The target was Archease, from Archaea.

Target sequence: MDYEFLDITSDVMFRAYGANEAELFINAGRAMFSVICEIESVKPEKTVEITVSAEGVEELLFEWLSRLLTESEIEEIFFSEFLVDEIREKDGQHTLKGRALGEDASVEKGGTLVKGVTYYSFKIEEKEDMLVATVTLDI

Starting minibinder sequence: SDRIEMEREMNGTIVKLLLKDGKITVEVEAPGNPALEKEARDLFEQIVKEAAEENGYGPLDINTFEKLFREMLQLLRPIVLRHQ

The predicted pose of the binder on its target:
Amino acid sequence: MDYEFLDITSDVMFRAYGANEAELFINAGRAMFSVICEIESVKPEKTVEITVSAEGVEELLFEWLSRLLTESEIEEIFFSEFLVDEIREKDGQHTLKGRALGEDASVEKGGTLVKGVTYYSFKIEEKEDMLVATVTLDI
Amino acid sequence: SDRIEMEREMNGTIVKLLLKDGKITVEVEAPGNPALEKEARDLFEQIVKEAAEENGYGPLDINTFEKLFREMLQLLRPIVLRHQ
Repeated sequence: MDYEFLDITSDVMFRAYGANEAELFINAGRAMFSVICEIESVKPEKTVEITVSAEGVEELLFEWLSRLLTESEIEEIFFSEFLVDEIREKDGQHTLKGRALGEDASVEKGGTLVKGVTYYSFKIEEKEDMLVATVTLDI
Repeated sequence: SDRIEMEREMNGTIVKLLLKDGKITVEVEAPGNPALEKEARDLFEQIVKEAAEENGYGPLDINTFEKLFREMLQLLRPIVLRHQ
């Protein structure tokens, strides 16, 4: 037998918590990049500014995480610190302005490739005075 | 807070790590494949036990959790493939 194709699927799901939307978004960003890289050793020395908009908070989180992933790939930076400078709502449109901080990507600090953020089981809910996001990553 | 949970699903096998109150616990489910389930559980429980021992059985933190989860991601694939 020279080779064969295997039918294999793989996902990572995490739950992130926050007392408010900003804290939730920061912690979700950290959870995603803890998969992508050795986040504890990534120095927050380069800054990328992020602006995303959506018609709801769940959609805004999806856009935030997806943009962090895209910017990391484009700029070739691993992020280790996340800041949400403002979230505002106007006419049903939510806009987040924030920052992601990190260092140039390297093989030695790399983790698992994340192909994308998915809508599978994607939700934000309120539990015991905390916001909880469930997010699935395609790896 | 002191609470985080993450799981990986690969080909129907689920490995979940939970950090709560300074302790990391492992759950493994591999429906229809008890040999895979046992191998993964034994390995990941041993890895968590070793991390606790290295920490002098003090409270484990988020940095340790993140490192263990990344290690589990790398180790699970060969286990799943051996049992395929």

Every structure and outcome here came from computation, and none was measured in an experiment.

## Round 1: E66F

Carrying E66F, in its second helix, the design was probably a far stronger binder than the starting sequence. With Glu66, the binder could not be placed reliably on the target. With Phe66 it could, and the ring rested against the target's Arg30, Ala31, Ser34 and Ile39. That helical patch presumably suited a nonpolar ring better than a carboxylate, which is costly to pull out of water. This variant became the running best.

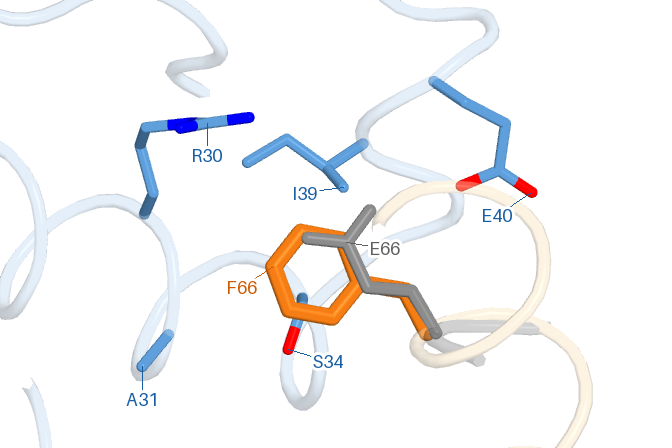
E66F is shown beside target Arg30, Ala31, Ser34 and Ile39, with the old side chain gray, the new one orange and the target's residues blue. The close-ups each come from a single predicted structure, whose polar contacts are dashed; the text follows the consensus of the predictions, so the two can differ.

## Round 2: E5W

E5W in the binder's first strand, when compared with the running best, produced far looser predicted binding. Glu5 had paired its backbone with the target's Arg15, while its side chain lay against that arginine and formed a salt bridge. With Trp5, no dependable arrangement of the complex emerged. The lost charge, the added bulk or both may have unsettled the strand pairing, and Glu5 stayed.

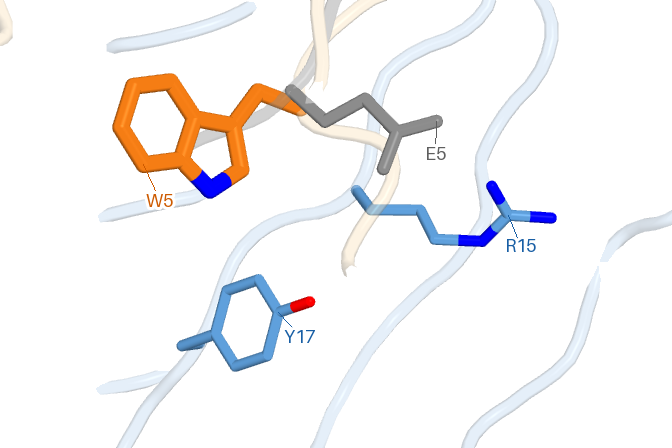
E5W is laid onto the earlier design's pose, near target Arg15 and Tyr17.

## Round 3: F66Y

With F66Y introduced, the binder's computed affinity for the target fell sharply. Tyr66 still met the target's Arg30, Ser34 and Ile39 but lost Ala31, and a new hydrogen bond from binder Arg3 to target Tyr17 did not compensate. Notice that the two rings differed by just a hydroxyl. The likely reading was that this site had little room for an extra polar group. Phe66 was kept.

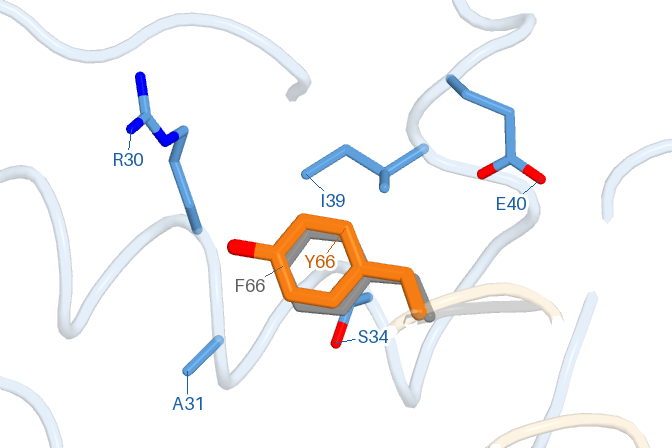
F66Y appears among target Arg30, Ala31, Ser34 and Ile39.

## Round 4: R3A and E9D

Predicted binding of the target after R3A and E9D deteriorated greatly. Binder Arg3 had leaned on target Tyr17, which the small alanine hardly reached, and binder Ile4 lost its contact with target Ala31. Asp9 kept the backbone hydrogen bond to target Asp11, and its charge no longer sat as close to that acid as Glu9's had. The lost packing offered one explanation, but we could not separate the two edits. Neither was retained.

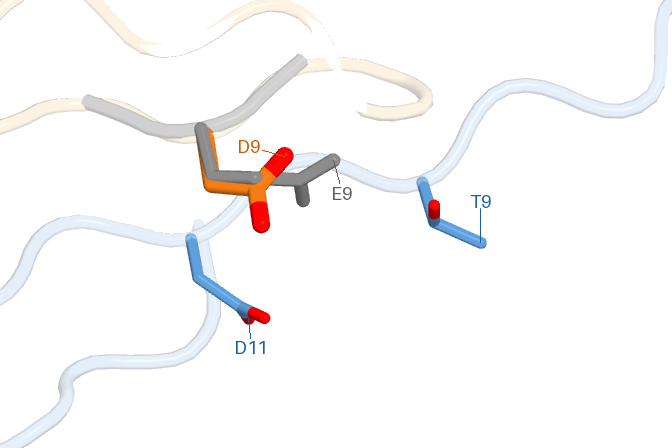
E9D is drawn with target Thr9 and Asp11.

## Round 5: E7D and R70N

Carrying E7D and R70N, the design was probably a much weaker binder than the running best. Binder Glu7 had lain against target Met13 and paired with its backbone. Binder Arg70 had hydrogen-bonded to the backbone of target Ser34 and Cys37, touched Glu38 and formed a salt bridge with Glu40. With both side chains shortened, the binder's placement became uncertain. Asparagine lacks arginine's reach and charge, and aspartate is a poor strand former, so either could have been responsible. Both were dropped.

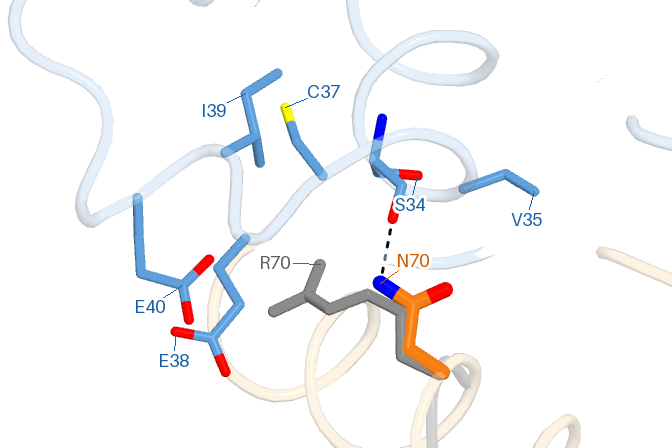
R70N is shown with target Ser34, Cys37, Glu38 and Glu40.

## Round 6: E7W

E7W, when compared with the running best, produced tighter modelled binding. Trp7 preserved the backbone hydrogen bond to target Met13 and spread its contact from Met13 alone to Phe14 and Arg15 as well. A broad aromatic ring plausibly covered this target strand better than glutamate had. Elsewhere, binder Leu73 reached target Val12 and binder Glu9 no longer crowded target Asp11, although binder Asn11 lost its bonds to the backbone of target Thr9. E7W joined the running best.

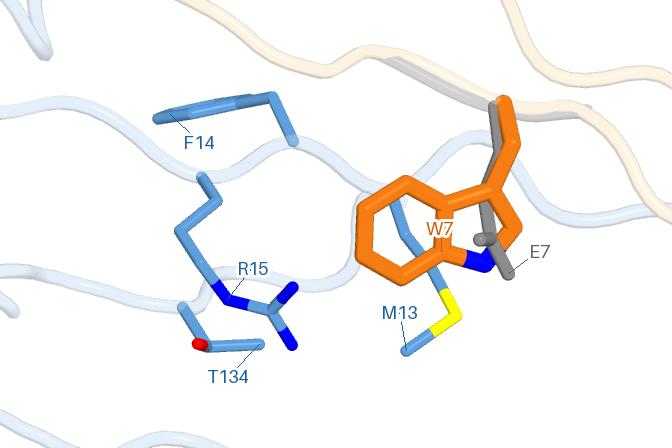
E7W is pictured with target Met13, Phe14, Arg15 and Thr134.

## Round 7: R8I and E9N

With R8I and E9N introduced, the binder's predicted affinity rose. Arg8 had hydrogen-bonded to target Ser10 and touched Val12, whereas Ile8 only grazed Asp11. Asn9 kept the backbone pairing with target Asp11. Binder Asn11 regained its bonds to target Thr9, and binder Lys16 no longer sat near the like-charged target Arg15. Isoleucine's preference for strands may have helped, as may a neutral residue opposite an aspartate, but the credit could not be divided. Both edits were carried forward.

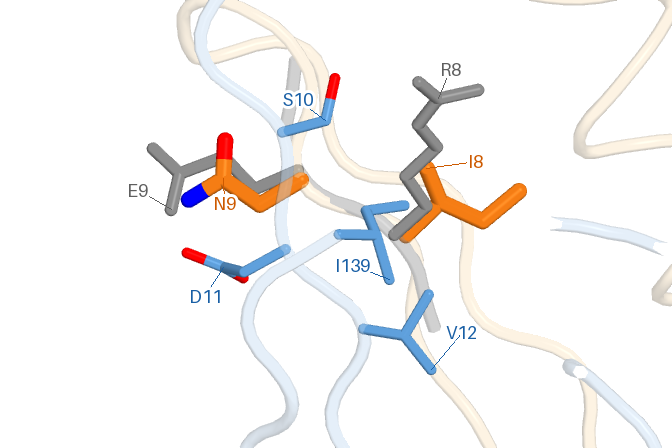
R8I and E9N appear with target Ser10, Asp11, Val12 and Ile139.

## Round 8: E5Q and R70F

Computed binding after E5Q and R70F deteriorated. Gln5 still hydrogen-bonded to target Arg15, but gave up the salt bridge and a hydrogen bond to target Tyr17. Phe70 lay against the target's Cys37, Glu38, Gly110 and Gly111, without arginine's bonds to the target backbone or its salt bridge to Glu40. So each edit removed a charge pair, and the new packing apparently did not repay the loss. The running best stood.

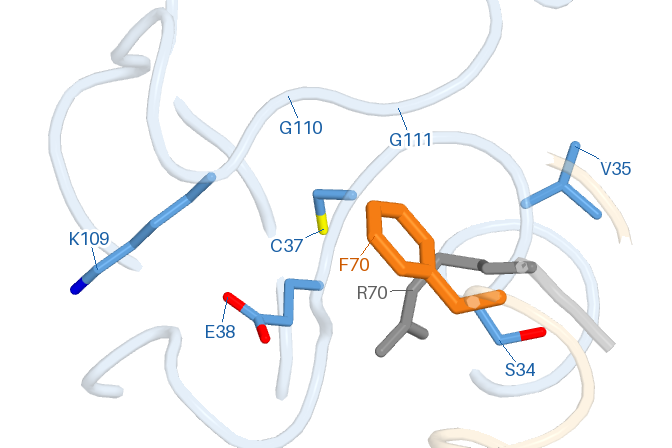
R70F is drawn near target Ser34, Cys37, Glu38, Gly110 and Gly111.

## Round 9: N63H

Carrying N63H, the binder probably bound about as well as the running best. Asn63, in the second helix, had rested against target Glu40, and histidine did the same. One polar side chain seemed able to stand in for another at this simple contact, and Asn63 remained.

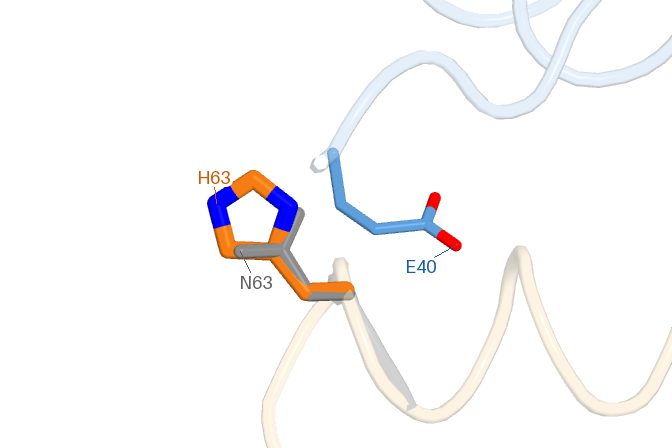
N63H is shown next to target Glu40.

## Round 10: N9T and Q84L

N9T and Q84L, set against the running best, produced roughly equivalent predicted binding. Thr9 held the same backbone hydrogen bond to target Asp11, a bond that needs no particular side chain. At the binder's tail, Leu84 settled on target Ile8, which Gln84 had only brushed. Meanwhile, binder Arg77 lost Ile8, and binder Asn11 lost hydrogen bonds to target Asp7 and Thr9. Gains and losses may have cancelled, and neither edit was kept.

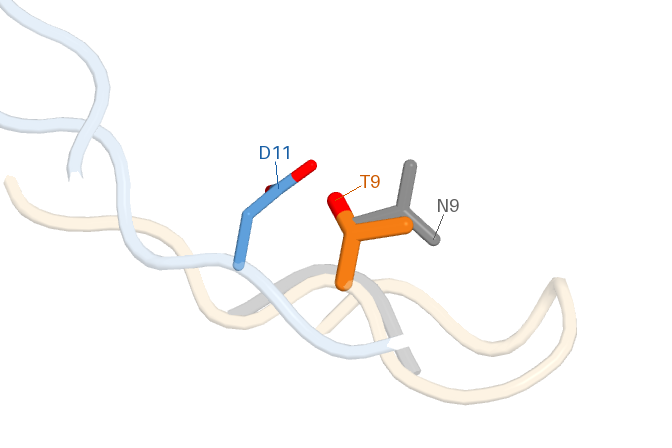
N9T is pictured beside target Asp11.

## Round 11: Q84L

With Q84L introduced alone, the expected affinity held steady. Gln84 had skimmed the target's Leu6, Asp7 and Ile8, and this time leucine made only a glancing contact with Ile8. Binder Asn11 lost the same hydrogen bonds as in the previous round. Taken together, the two rounds suggested that the tail contributed little and that threonine could substitute for Asn9. Gln84 stayed.

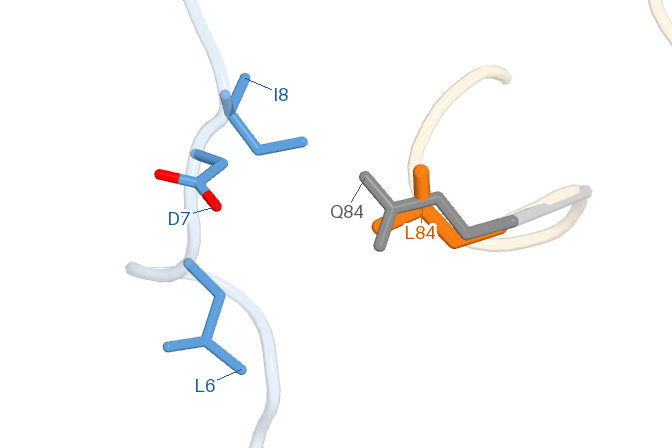
Q84L appears with target Leu6, Asp7 and Ile8.

## Round 12: I4M and R70P

Modelled binding after I4M and R70P deteriorated. Met4 reached the target's Ala16 and Ala31, where Ile4 had made only faint contacts. Pro70, however, replaced arginine's whole network with a slight touch on target Ser34, and binder Phe66 lost target Ile39. Proline also lacks the backbone hydrogen a helix relies on, which made it the likelier cause, though I4M was never tried alone. Both were set aside.

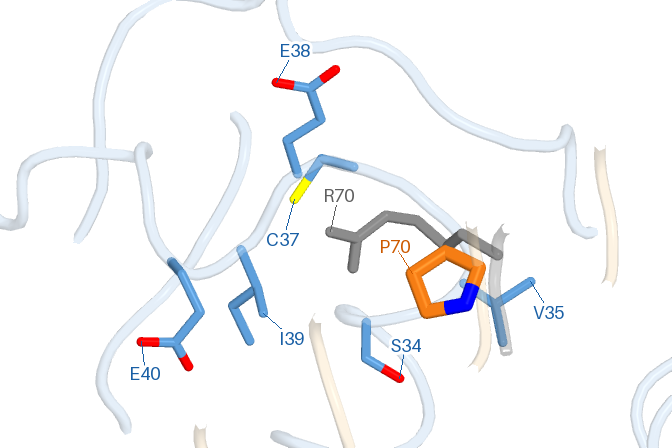
R70P is drawn with target Ser34, Cys37, Glu38, Ile39 and Glu40.

## Round 13: M10E and L81E

Carrying M10E and L81E, the binder was probably little different in strength from the running best. Met10 had rested on target Ile8, and Leu81 on Leu6 and Ile8. Glu10 instead hydrogen-bonded to target Ser10, as did binder Arg77, while Glu81 found no lasting partner. Polar bonds may thus have offset the nonpolar contacts lost along this target loop. The running best was unchanged.

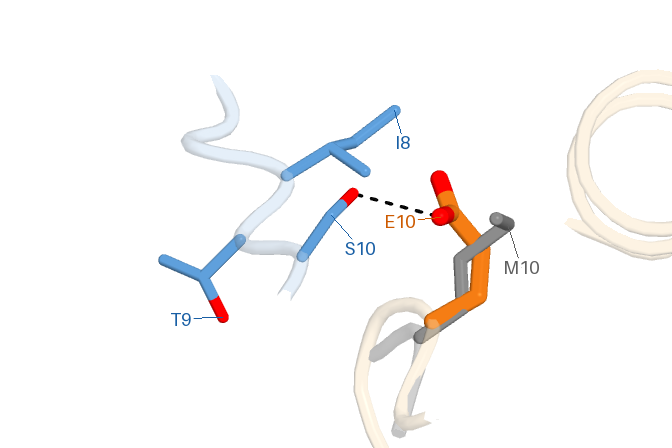
M10E is shown near target Ile8, Thr9 and Ser10.

## Round 14: R3Y

R3Y, when compared with the running best, produced much the same computed binding. Tyr3 lay against target Tyr17, as arginine had. Added contacts from binder Met10 to target Ser10 and from binder Leu73 to target Val12 brought no clear benefit. A ring appeared to serve as well here as a long charged chain, and Arg3 was retained.

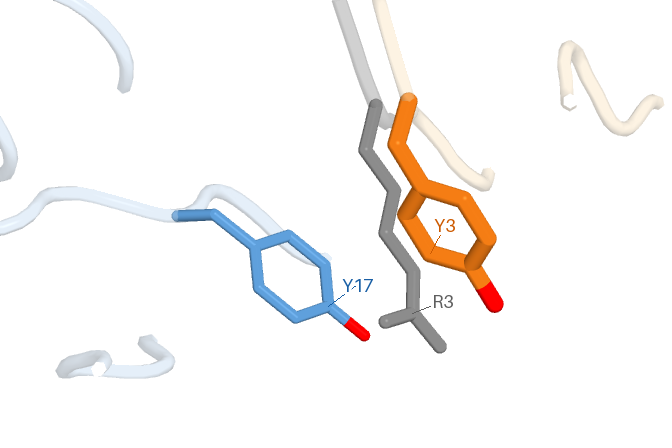
R3Y is pictured with target Tyr17.

## Round 15: N63T

With N63T introduced, the predicted affinity stayed level. Thr63 touched target Glu40 just as asparagine and histidine had, and binder Gln84 gained a hydrogen bond to the backbone of target Asp7. Position 63 again looked indifferent to which polar residue filled it, and the edit was not carried forward.

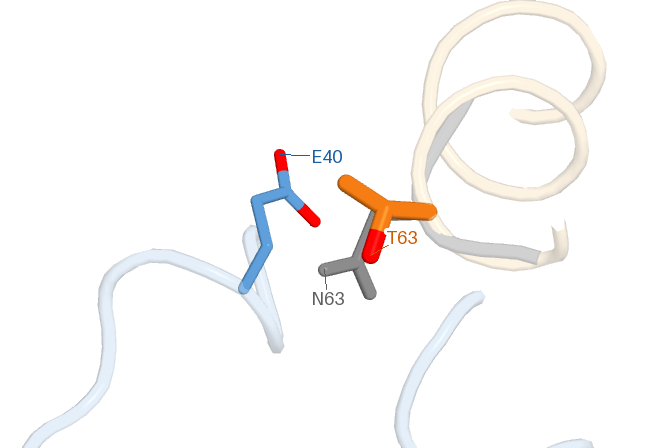
N63T appears beside target Glu40.

## Round 16: A40V and I62E

Binding after A40V and I62E was predicted to deteriorate. Binder position 40, in the first helix, had no persistent contact with the target as either alanine or valine. Glu62 formed a salt bridge with target Arg30, which Ile62 had scarcely reached, so the contacts did not explain the decline. Either edit might have disturbed the binder's own packing. Neither was kept.

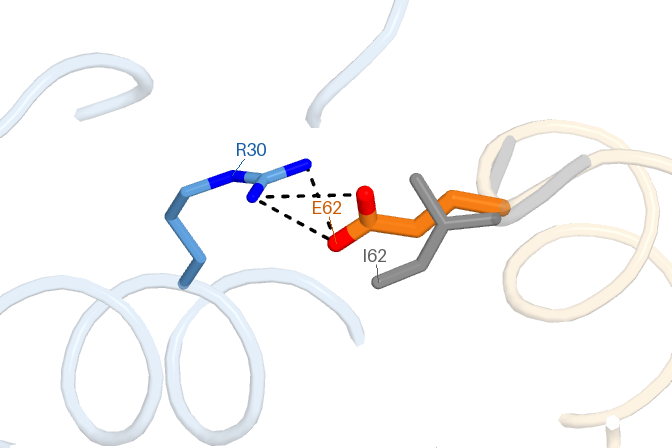
I62E is drawn next to target Arg30.

## Round 17: R3T and N63T

Carrying R3T and N63T, the binder was probably on a par with the running best. Thr3 maintained the contact with target Tyr17, and Thr63 the contact with target Glu40. Since N63T alone had made little difference, binder position 3 seemed to need neither arginine's length nor its charge. The running best remained in place.

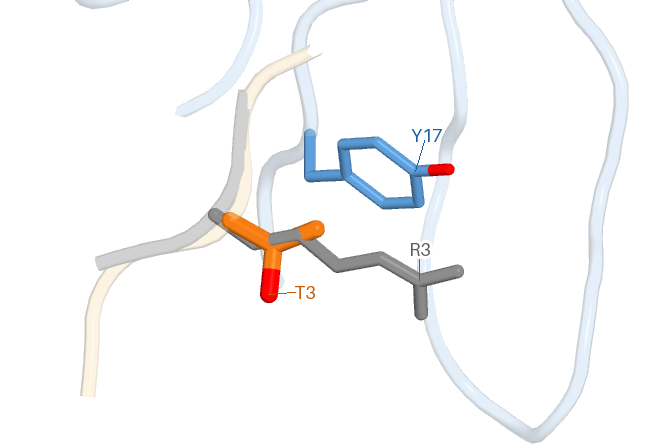
R3T is shown with target Tyr17.

## Round 18: R3H

R3H, set against the running best, produced comparable predicted binding. His3 kept arginine's contact with target Tyr17 and added a hydrogen bond to it. Such a bond can gain little when it merely replaces bonds to water, which may have been the case here. Arg3 stayed.

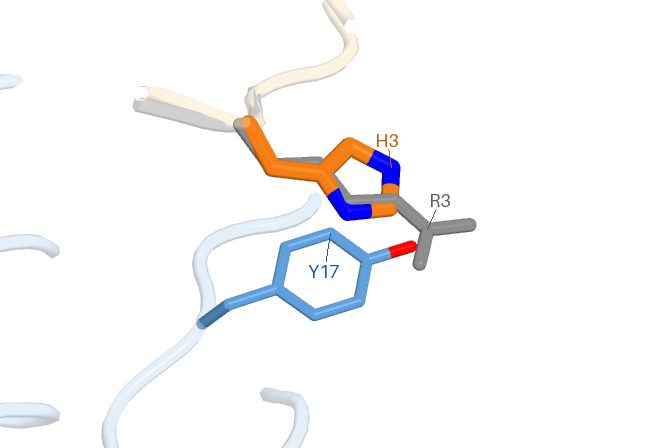
R3H is pictured beside target Tyr17.

## The overall best and what the target favored

The best design came from round 7. It carried E66F, E7W, R8I and E9N, was placed on the target with confidence, and was predicted to bind far better than the start.

Final sequence: SDRIEMWINMNGTIVKLLLKDGKITVEVEAPGNPALEKEARDLFEQIVKEAAEENGYGPLDINTFFKLFREMLQLLRPIVLRHQ

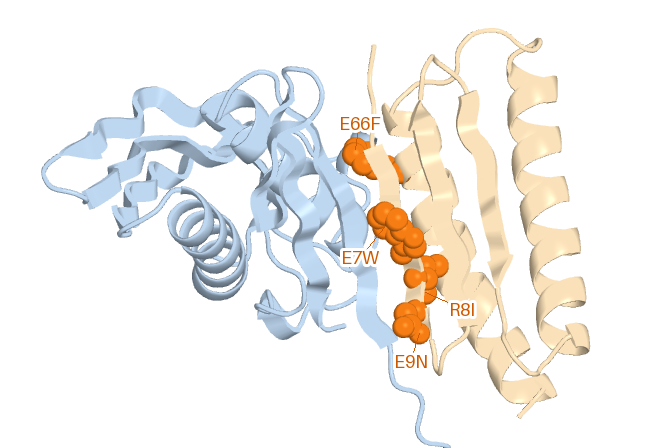
The whole final complex is shown with the target pale blue, the binder pale orange and the side chains that differ from the start as orange spheres.

So what did this target want? First, the predictions favored a binder strand paired, backbone to backbone, with the target from Thr9 to Arg15. That strand did best with glutamate at position 5 facing target Arg15, a broad aromatic at 7, and isoleucine at 8 together with a neutral polar residue at 9. Second, they favored a binder helix offering phenylalanine at 66 to target Ala31, Ser34 and Ile39, and arginine at 70 to the target's backbone and Glu40, although Arg70 was only ever changed alongside another residue.

There was freedom at binder positions 63 and 84, at 10 and 81 when changed together, and at 3 in every variant that kept a firm contact with target Tyr17. The changes to avoid, by these predictions, were a charge or hydroxyl at 66, tryptophan at 5, the combinations that removed Arg70, R3A with E9D, and A40V with I62E, despite its added salt bridge.